How does an antibody grip a surface that mixes exposed nonpolar side chains with charges of both signs? The target, a winged helix-turn-helix domain-containing protein from Bacillaceae, presents aromatic and charged residues on its helices, flanked by loops bearing proline and aspartate. Every structure and binding outcome here is computed, not measured.

Target: MDKDNGFPNNKQLREATLIALEELGGSAKTQDINAKVIELLEIPEDIVKLPHPDGVCTLLDYRLRWARTDLKGIRSIENTKRGIWSLVHIQKNDFN

Starting antibody Fv: VH: QVQLQESGAEVMKPGASVKISCKATGYTFTNYFMEWVKQRPGHGLEWIGEIYPFAGYTYYNEKFKGKATFTADTSSNTAYMQLSSLTSEDSAVYYCARNDHEGNYWGQGTTLTVSS VL: DIELTQSPATLSVTPGDSVSLSCRASQSIGRFLHWYQQKSHESPRLLIKYDSERESGIPSRFSGSGSGTDFTLSINSVETEDFGMYFCQQGYDMPRTFGGGTKLEIK

Here is the predicted structure of the unmutated complex.
Amino acid sequence: MDKDNGFPNNKQLREATLIALEELGGSAKTQDINAKVIELLEIPEDIVKLPHPDGVCTLLDYRLRWARTDLKGIRSIENTKRGIWSLVHIQKNDFN
Amino acid sequence: QVQLQESGAEVMKPGASVKISCKATGYTFTNYFMEWVKQRPGHGLEWIGEIYPFAGYTYYNEKFKGKATFTADTSSNTAYMQLSSLTSEDSAVYYCARNDHEGNYWGQGTTLTVSS
Amino acid sequence: DIELTQSPATLSVTPGDSVSLSCRASQSIGRFLHWYQQKSHESPRLLIKYDSERESGIPSRFSGSGSGTDFTLSINSVETEDFGMYFCQQGYDMPRTFGGGTKLEIK
């Protein structure tokens, strides 16, 4: 499915989401993160446009929400404000 | 309330095919992936793969490609797994499950016995 | 495939004992390790997700810890309802894989 159809798997989406957040300065709007992920993974437009059955979002939007939920669950990102996601950073030198 | 109801136990001969069903209630069937898991004593749990009922997209664990085939009937909110060319290695309990970012739900299991 | 090795295979205890169950991954999986309980004749039940987050309704005597390759499920003061099988499962990469399980049985 994901591999054979060119649809990114959950691991690819999680990793691209972290890279996207880093490139966007560590905190960004959901739509900006998703747009950056599409760019990073070079996702074909016909895959980007696949609908989710609710008619409101795309299948990719749904899968990216799943990826963000996983990243939040492992404490790599946090939802700092409605529609805004931020990297979880350890500030200063943790080696001291 | 989410419920996954599987079909009853099956006794089959080697070389046959079987189709196990999983009827979903309590949520919008087409919105979520459905997974299938195999359990044999001594071999633990094995993830077989998943189907997205809305679009019919499937992902199979490589170990089960050619063995398992997933389908879904959106008019009856029922997912199916067909197992082909049955051998004694296919004797197991089979679960359907919906394990995603919004919940963790399992069917009751379907026992398949393959014997000559 | 990411292999999960659970130990011990069987753990015999008396109610009230505290126990630890081990799960080791063949490569780093971060915190993408989940724990399931399965009682006789029942479907698996999610206990702990993302290494240490208890699922809703799970008693506080269950806790998870670890990261990377080594993970532990701890049960403080085992109750009679806790006897059964325990499986770890990784959500890091496809295919999802499970450990072989640890049987928790009454001594």
């Amino acid at each position: 499915m994901d591999k054979d159809n060119g649809f990114p798997n959950n691991k690819q989406l999680r990793e691209a989401t972290l890279i996207a957040l880093e490139e966007l300065g560590g905190s960004a709007k959901t739509q900006d993160i998703n747009a950056k992920v599409i760019e990073l993974l070079e996702i074909p437009e016909d895959i980007v446009k696949l609908p989710h059955p609710d008619g409101v979002c795309t299948l990719l939007d749904y899968r990216l929400r799943w990826a963000r939920t996983d990243l939040k669950g492992i404490r790599s990102i946090e939802n700092t404000k409605r529609g805004i996601w931020s990297l979880v950073h350890i500030q200063k030198n943790d080696f001291n | 309330q989410v419920q996954l109801q599987e079909s009853g136990a099956e006794v089959m001969k080697p070389g046959a095919s079987v189709k196990i069903s999983c009827k979903a209630t309590g949520y919008t069937f087409t919105n979520y992936f459905m997974e299938w898991v195999k359990q044999r004593p001594g071999h633990g749990l094995e993830w077989i793969g998943e189907i997205y009922p809305f679009a019919g997209y499937t992902y199979y664990n490589e170990k089960f490609k050619g063995k398992a085939t997933f389908t879904a009937d959106t008019s009856s909110n029922t997912a199916y797994m067909q197992l082909s060319s049955l051998t004694s290695e296919d004797s197991a309990v089979y679960y359907c499950a919906r394990n995603d970012h919004e919940g963790n739900y399992w069917g009751q299991g379907t026992t398949l016995t393959v014997s000559s | 495939d990411i292999e999960l090795t659970q130990s011990p295979a069987t753990l015999s205890v008396t109610p009230g004992d505290s126990v630890s169950l081990s799960c080791r991954a063949s490569q780093s999986i971060g915190r993408f390790l989940h724990w399931y309980q399965q009682k006789s004749h029942e479907s698996p039940r999610l206990l702990i997700k993302y290494d240490s987050e208890r699922e809703s309704g799970i008693p506080s005597r269950f806790s998870g810890s670890g990261s990377g390759t080594d993970f532990t499920l701890s049960i403080n003061s085992v109750e009679t309802e806790d006897f059964g099988m325990y499986f770890c499962q990784q959500g890091y990469d496809m295919p999802r894989t499970f450990g072989g399980g640890t049987k928790l049985e009454i001594k």

H: and L: mark the antibody's heavy and light chains, each numbered sequentially; unprefixed residues belong to the target. Each step mutates the template, the best design so far.

Step 1. What does lysine in place of H:Phe54 do?

Result: The design ranks worse. In CDR-H2, phenylalanine lies against Pro51 and Pro53, whereas lysine reaches only Pro53. A flexible, charged chain probably covers these nonpolar rings less well. Elsewhere, H:Asn31 gains a hydrogen bond to Asp54 and H:His101 loses Tyr62.

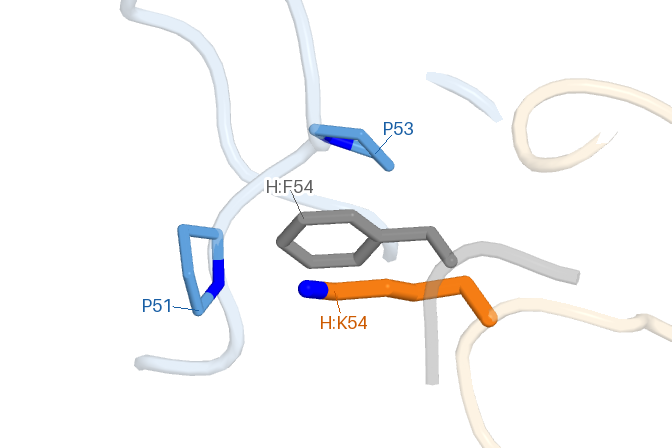
Lysine in place of H:Phe54 near Pro51 and Pro53, with the old side chain gray, the new one orange and target residues blue. Throughout, dashed lines are the polar contacts of just the one model drawn; a bond that most other predictions lack is treated as absent in the text.

Step 2. What follows from asparagine in place of H:Tyr32, histidine in place of H:Tyr57, lysine in place of L:Tyr50 and aspartate in place of L:Tyr92?

Result: The modelled interface deteriorates sharply, leaving no reliable placement. H:Tyr32 only grazes Tyr62, but in the template H:Tyr57 covers Met1, Leu50 and Leu59, L:Tyr50 hydrogen-bonds to Asp70, and L:Tyr92 rests against Lys11. The blame cannot be divided.

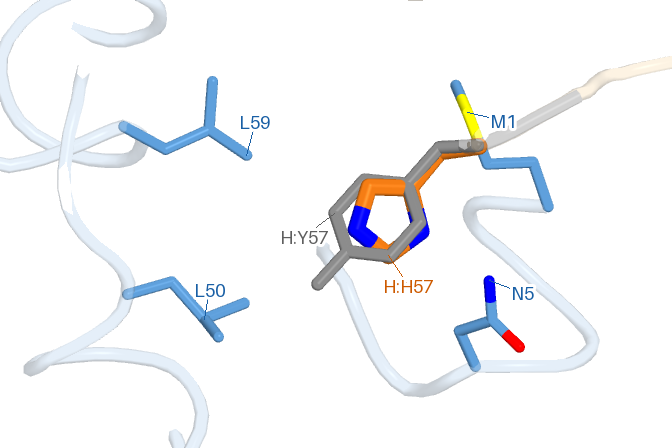
Histidine in place of H:Tyr57, overlaid on the template's pose near Met1, Leu50 and Leu59.

Step 3. How do isoleucine in place of L:Phe32, threonine in place of L:Tyr50 and serine in place of L:Tyr92 fare?

Result: They are predicted to impair binding severely, and the pose becomes uncertain. The original rings, spread over the light-chain loops, cover Lys11, Arg14, Asp70, Gly73 and Ile74. Smaller side chains plausibly cannot span that helical surface.

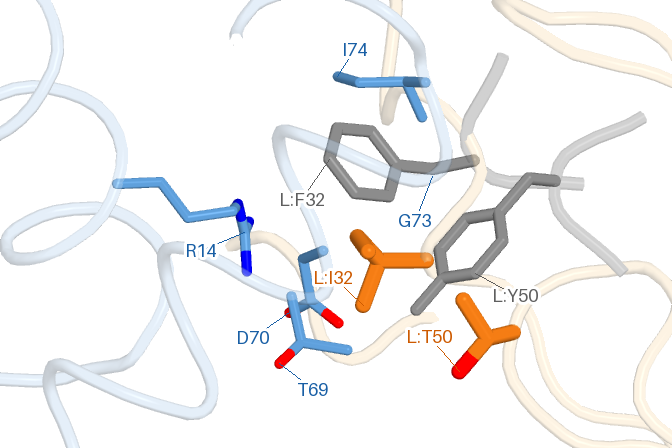
Isoleucine in place of L:Phe32 and threonine in place of L:Tyr50, near Arg14, Asp70 and Ile74.

Step 4. What about phenylalanine in place of H:Asn31?

Result: The modelled interface improves, and this becomes the template. Asparagine in CDR-H1 touches only His52. Phenylalanine extends across His52, Pro53 and Asp54, while its backbone hydrogen-bonds to His52. The broad ring probably helps by burying more of this loop.

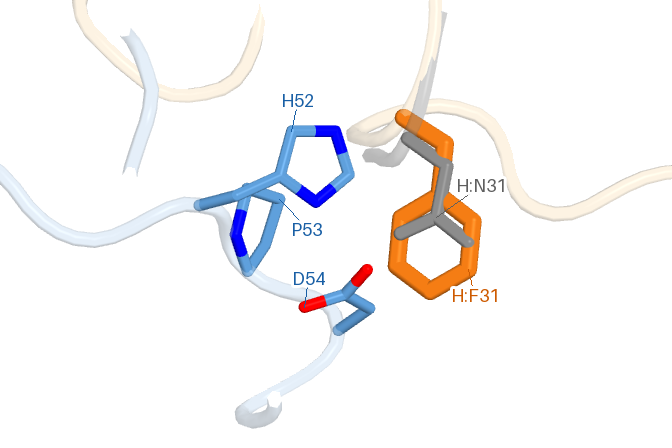
Phenylalanine in place of H:Asn31, beside His52, Pro53 and Asp54.

Step 5. What does histidine in place of H:Tyr57 do alone?

Result: It is predicted to be very harmful. The CDR-H2 tyrosine rests against Asn5 in this template; with histidine, no dependable complex emerges. That modest contact hardly explains so large an effect.

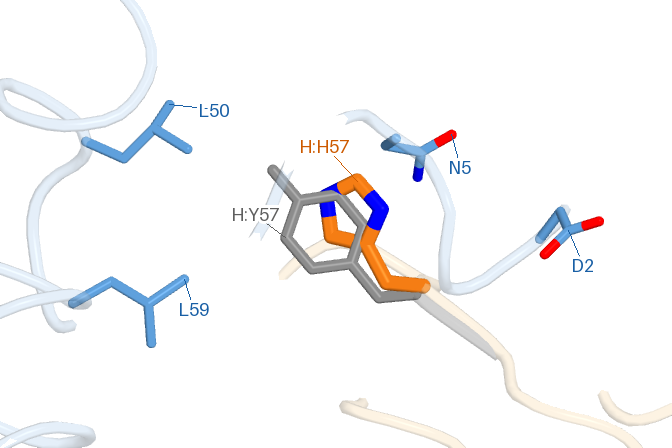
Histidine in place of H:Tyr57, overlaid on the template's pose near Asn5, Leu50 and Leu59.

Step 6. Consider valine in place of H:Tyr57, leucine in place of H:His101, histidine in place of L:Tyr92 and glutamine in place of L:Asp93. What happens?

Result: The design ranks far worse and cannot be placed with confidence. It gives up the CDR-H3 histidine lying against Tyr62, Trp66 and Thr69, the tyrosines at Asn5 and Lys11, and the salt bridge from L:Asp93 to Lys11. Any of these could matter.

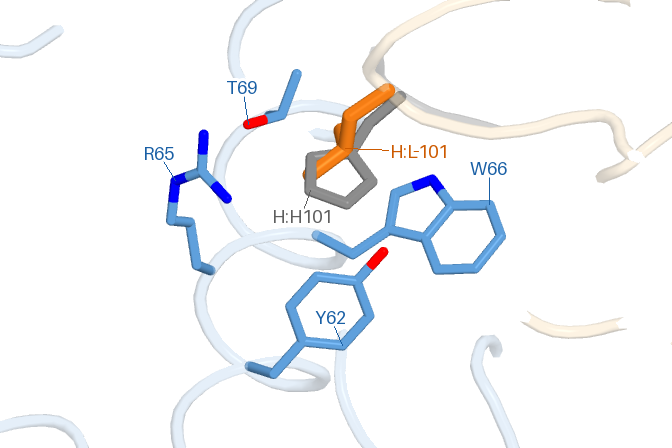
Leucine in place of H:His101, near Tyr62, Trp66 and Thr69.

Step 7. What is the effect of tryptophan in place of L:Asp93?

Result: Predicted binding is badly impaired, with the pose unresolved. This CDR-L3 aspartate pairs with Lys11. Tryptophan removes the complementary charge and adds bulk, and either change could be responsible.

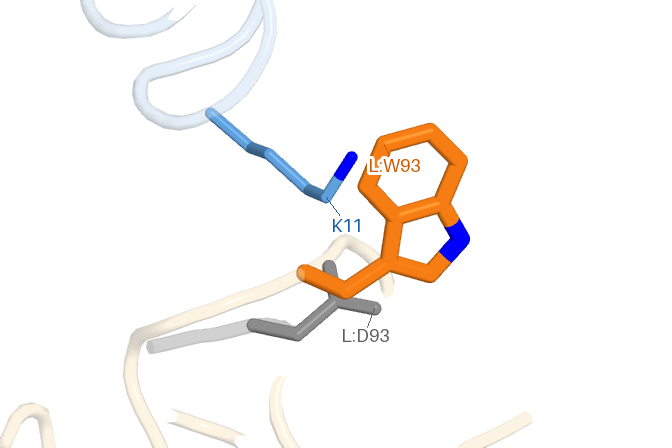
Tryptophan in place of L:Asp93, beside Lys11.

Step 8. What comes of tyrosine in place of both H:Glu50 and H:Thr58, aspartate in place of H:Tyr59 and asparagine in place of L:Tyr50?

Result: The modelled interface deteriorates greatly, and no convincing pose remains. The original heavy-chain residues make little contact, though new rings could crowd CDR-H2. Losing the CDR-L2 tyrosine's hold on Asp70, Gly73 and Ile74 is another plausible cause.

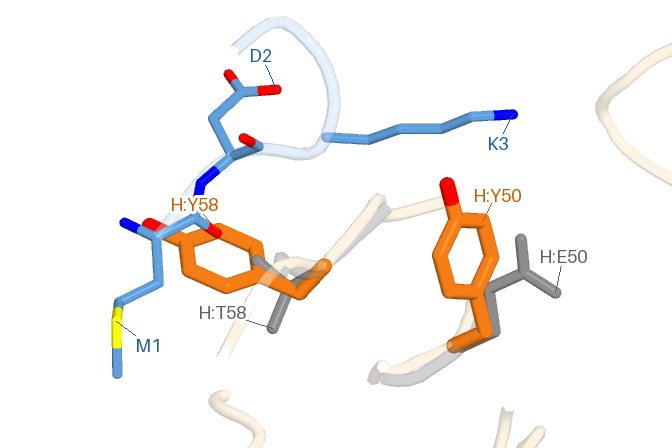
Tyrosines in place of H:Thr58 and H:Glu50, overlaid on the template's pose near Met1, Asp2 and Lys3.

Step 9. How does the design respond to histidine in place of H:Tyr57, isoleucine in place of H:Asp100, and glutamate in place of both L:Tyr92 and L:Met94?

Result: It ranks far better, and all four mutations enter the template. In CDR-L3, L:Glu92 trades tyrosine's packing for a salt bridge to Lys11 and keeps the backbone hydrogen bond to Arg14. L:Glu94 reaches Asn9, where methionine had no stable contact. H:Ile100 loses aspartate's contact with Trp66, and H:His57 merely brushes Leu50 and Leu59.

Elsewhere, H:Phe33 gains Leu59 and Tyr62, while L:Asp51 loses a salt bridge to Arg75. Acid beside the basic helix may explain the gain, but no mutation is isolated. The histidine, harmful alone, is evidently tolerated in this company.

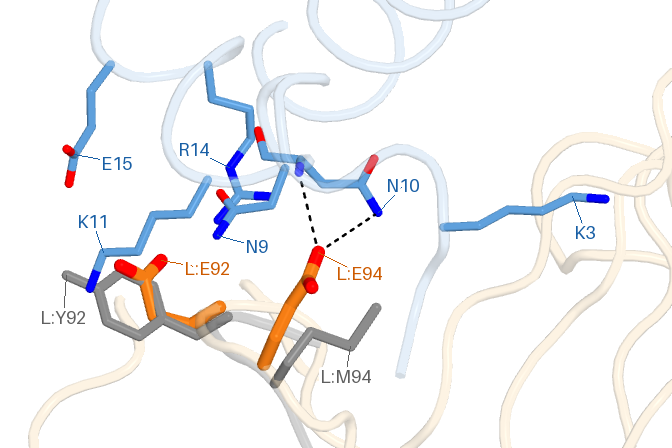
Glutamates in place of L:Tyr92 and L:Met94, near Asn9, Lys11 and Arg14.

Step 10. Does leucine in place of H:Tyr59 matter?

Result: It is predicted to be harmless but no help, so the template stays. Tyrosine rests on Asp2, which leucine scarcely reaches, suggesting that this CDR-H2 contact contributes little.

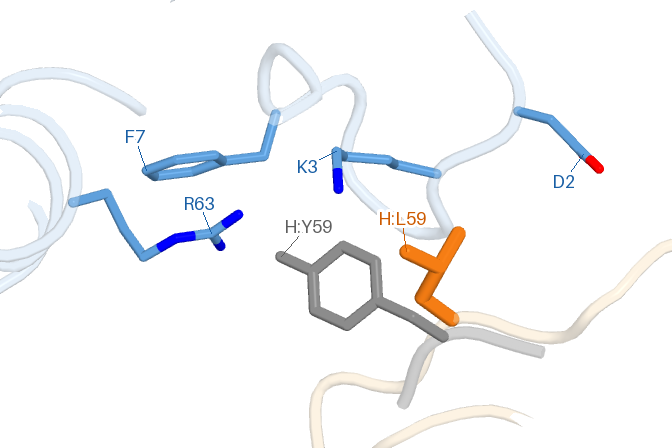
Leucine in place of H:Tyr59, near Asp2 and Phe7.

Step 11. What about leucine in place of both H:Phe31 and H:Tyr59, tyrosine in place of H:His57 and serine in place of L:Glu94?

Result: Together they are predicted to impair binding. H:Leu31 still covers His52, Pro53 and Asp54 but lacks the backbone hydrogen bond to His52, and L:Ser94 loses Asn9. These losses may outweigh H:Tyr57 settling against Asn5 and Leu50. H:Leu59, neutral alone, still meets Asp2.

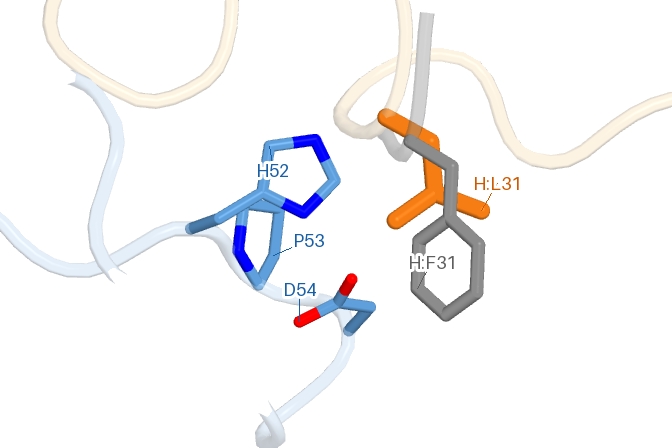
Leucine in place of H:Phe31, beside His52, Pro53 and Asp54.

Step 12. What results from tyrosine in place of both H:Phe31 and H:His57, isoleucine in place of H:Ala55 and aspartate in place of L:Glu92?

Result: The design ranks about the same and is not adopted. H:Tyr31 preserves phenylalanine's contacts, H:Ile55 and H:Tyr57 reach Leu50, and L:Asp92 pairs with Arg14 as well as Lys11. The ring and the acid appear to tolerate conservative swaps, though the extra contacts bring no net gain.

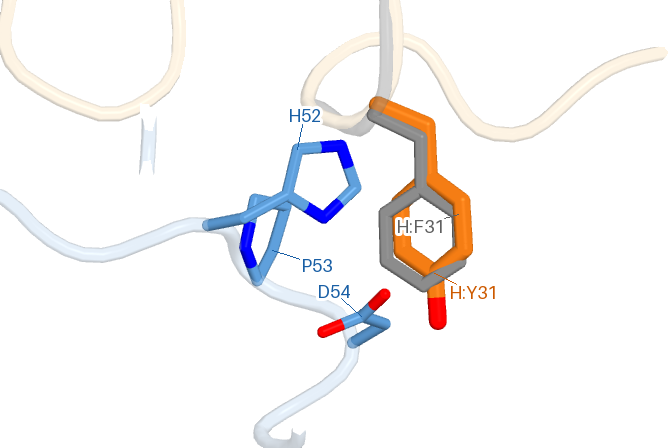
Tyrosine in place of H:Phe31, beside His52, Pro53 and Asp54.

Step 13. How does phenylalanine in place of both H:Tyr52 and H:Tyr59 fare, with methionine in place of H:Phe54?

Result: The modelled interface holds level, and the template stands. H:Phe52 adds His52 and Pro53 to its Leu59 contact, and H:Phe59 adds Phe7. However, H:Met54 loses Pro51 and H:Phe33 loses Leu59, so gains and losses may cancel.

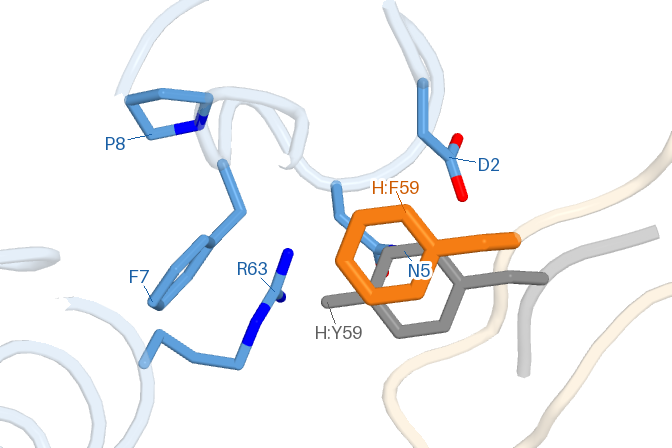
Phenylalanine in place of H:Tyr59, near Asp2, Asn5 and Phe7.

Step 14. What do asparagine in place of H:Phe33, serine in place of H:Thr58 and proline in place of L:Asp93 do?

Result: They are predicted to be highly harmful, leaving the docking in doubt. H:Thr58 hardly touches Asp2, but H:Phe33 in CDR-H1 spans Leu59, Tyr62, Arg63 and Trp66, a patch that small, polar asparagine probably cannot cover. The salt bridge from L:Asp93 to Lys11 is also sacrificed.

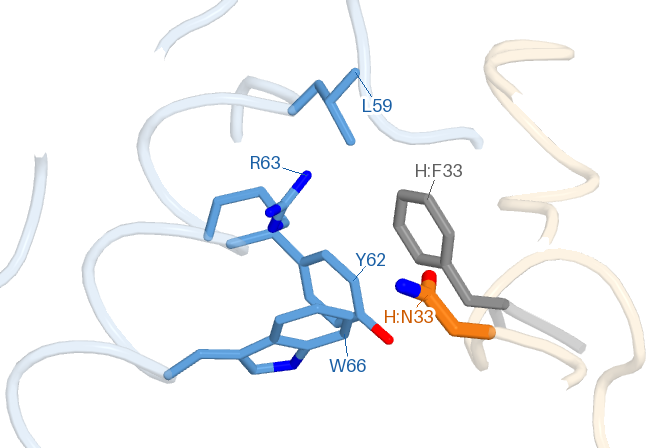
Asparagine in place of H:Phe33, overlaid on the template's pose near Leu59, Tyr62, Arg63 and Trp66.

Step 15. What happens with phenylalanine in place of H:Tyr52, isoleucine in place of H:Ala55 and threonine in place of H:Tyr59?

Result: The modelled interface improves, and all three are kept. H:Phe52 again adds His52 and Pro53, while H:Ile55 meets Leu50 and Pro51, where alanine had no steady contact. H:Thr59 exchanges packing on Asp2 for a hydrogen bond to Asn5, and H:His57 settles against Asn5, Phe7 and Leu59. Fuller nonpolar coverage plus the polar contact probably helps, though H:Phe52 and H:Ile55 each appeared earlier in neutral combinations.

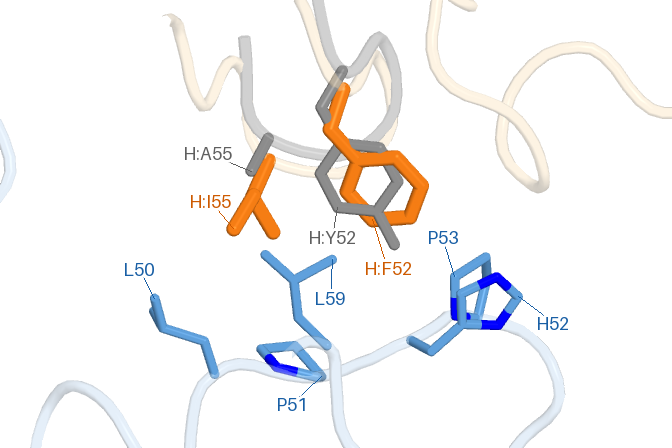
Phenylalanine in place of H:Tyr52 and isoleucine in place of H:Ala55, near Leu50, Pro51, His52, Pro53 and Leu59.

The best design combines steps 4, 9 and 15. It ranks far better than the start and has a confidently predicted interface.

Final design: VH: QVQLQESGAEVMKPGASVKISCKATGYTFTFYFMEWVKQRPGHGLEWIGEIFPFIGHTTYNEKFKGKATFTADTSSNTAYMQLSSLTSEDSAVYYCARNIHEGNYWGQGTTLTVSS VL: DIELTQSPATLSVTPGDSVSLSCRASQSIGRFLHWYQQKSHESPRLLIKYDSERESGIPSRFSGSGSGTDFTLSINSVETEDFGMYFCQQGEDEPRTFGGGTKLEIK

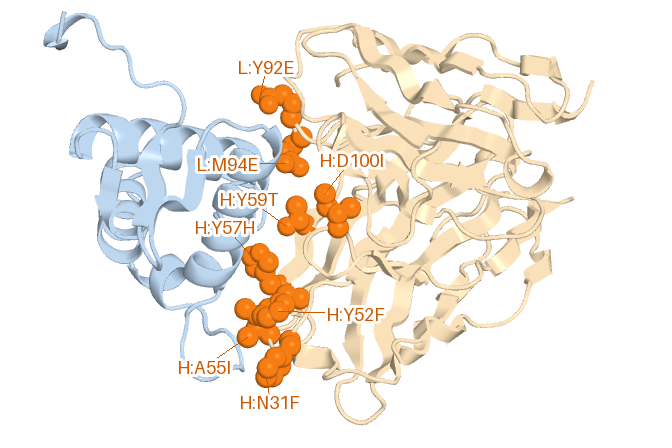
The final complex, with the target pale blue, the antibody pale orange and side chains differing from the start as orange spheres.

What, then, does this target want? The predictions favor nonpolar coverage of its loop from Leu50 to Asp54, with rings at H:31, H:52 and H:54 and isoleucine at H:55. They favor keeping H:Phe33 and H:His101 against the Trp66 helix, and L:Phe32 and L:Tyr50 around Asp70 and Ile74, although these were changed only in groups. Acidic side chains at L:92 to L:94 suit the region of Asn9, Lys11 and Arg14, and polar H:His57 and H:Thr59 suit Asn5.

The predictions disfavor lysine at H:54, tryptophan at L:93 and stripping several contacting rings at once. They also caution against assuming that a mutation behaves alike in every setting, as histidine at H:57 shows.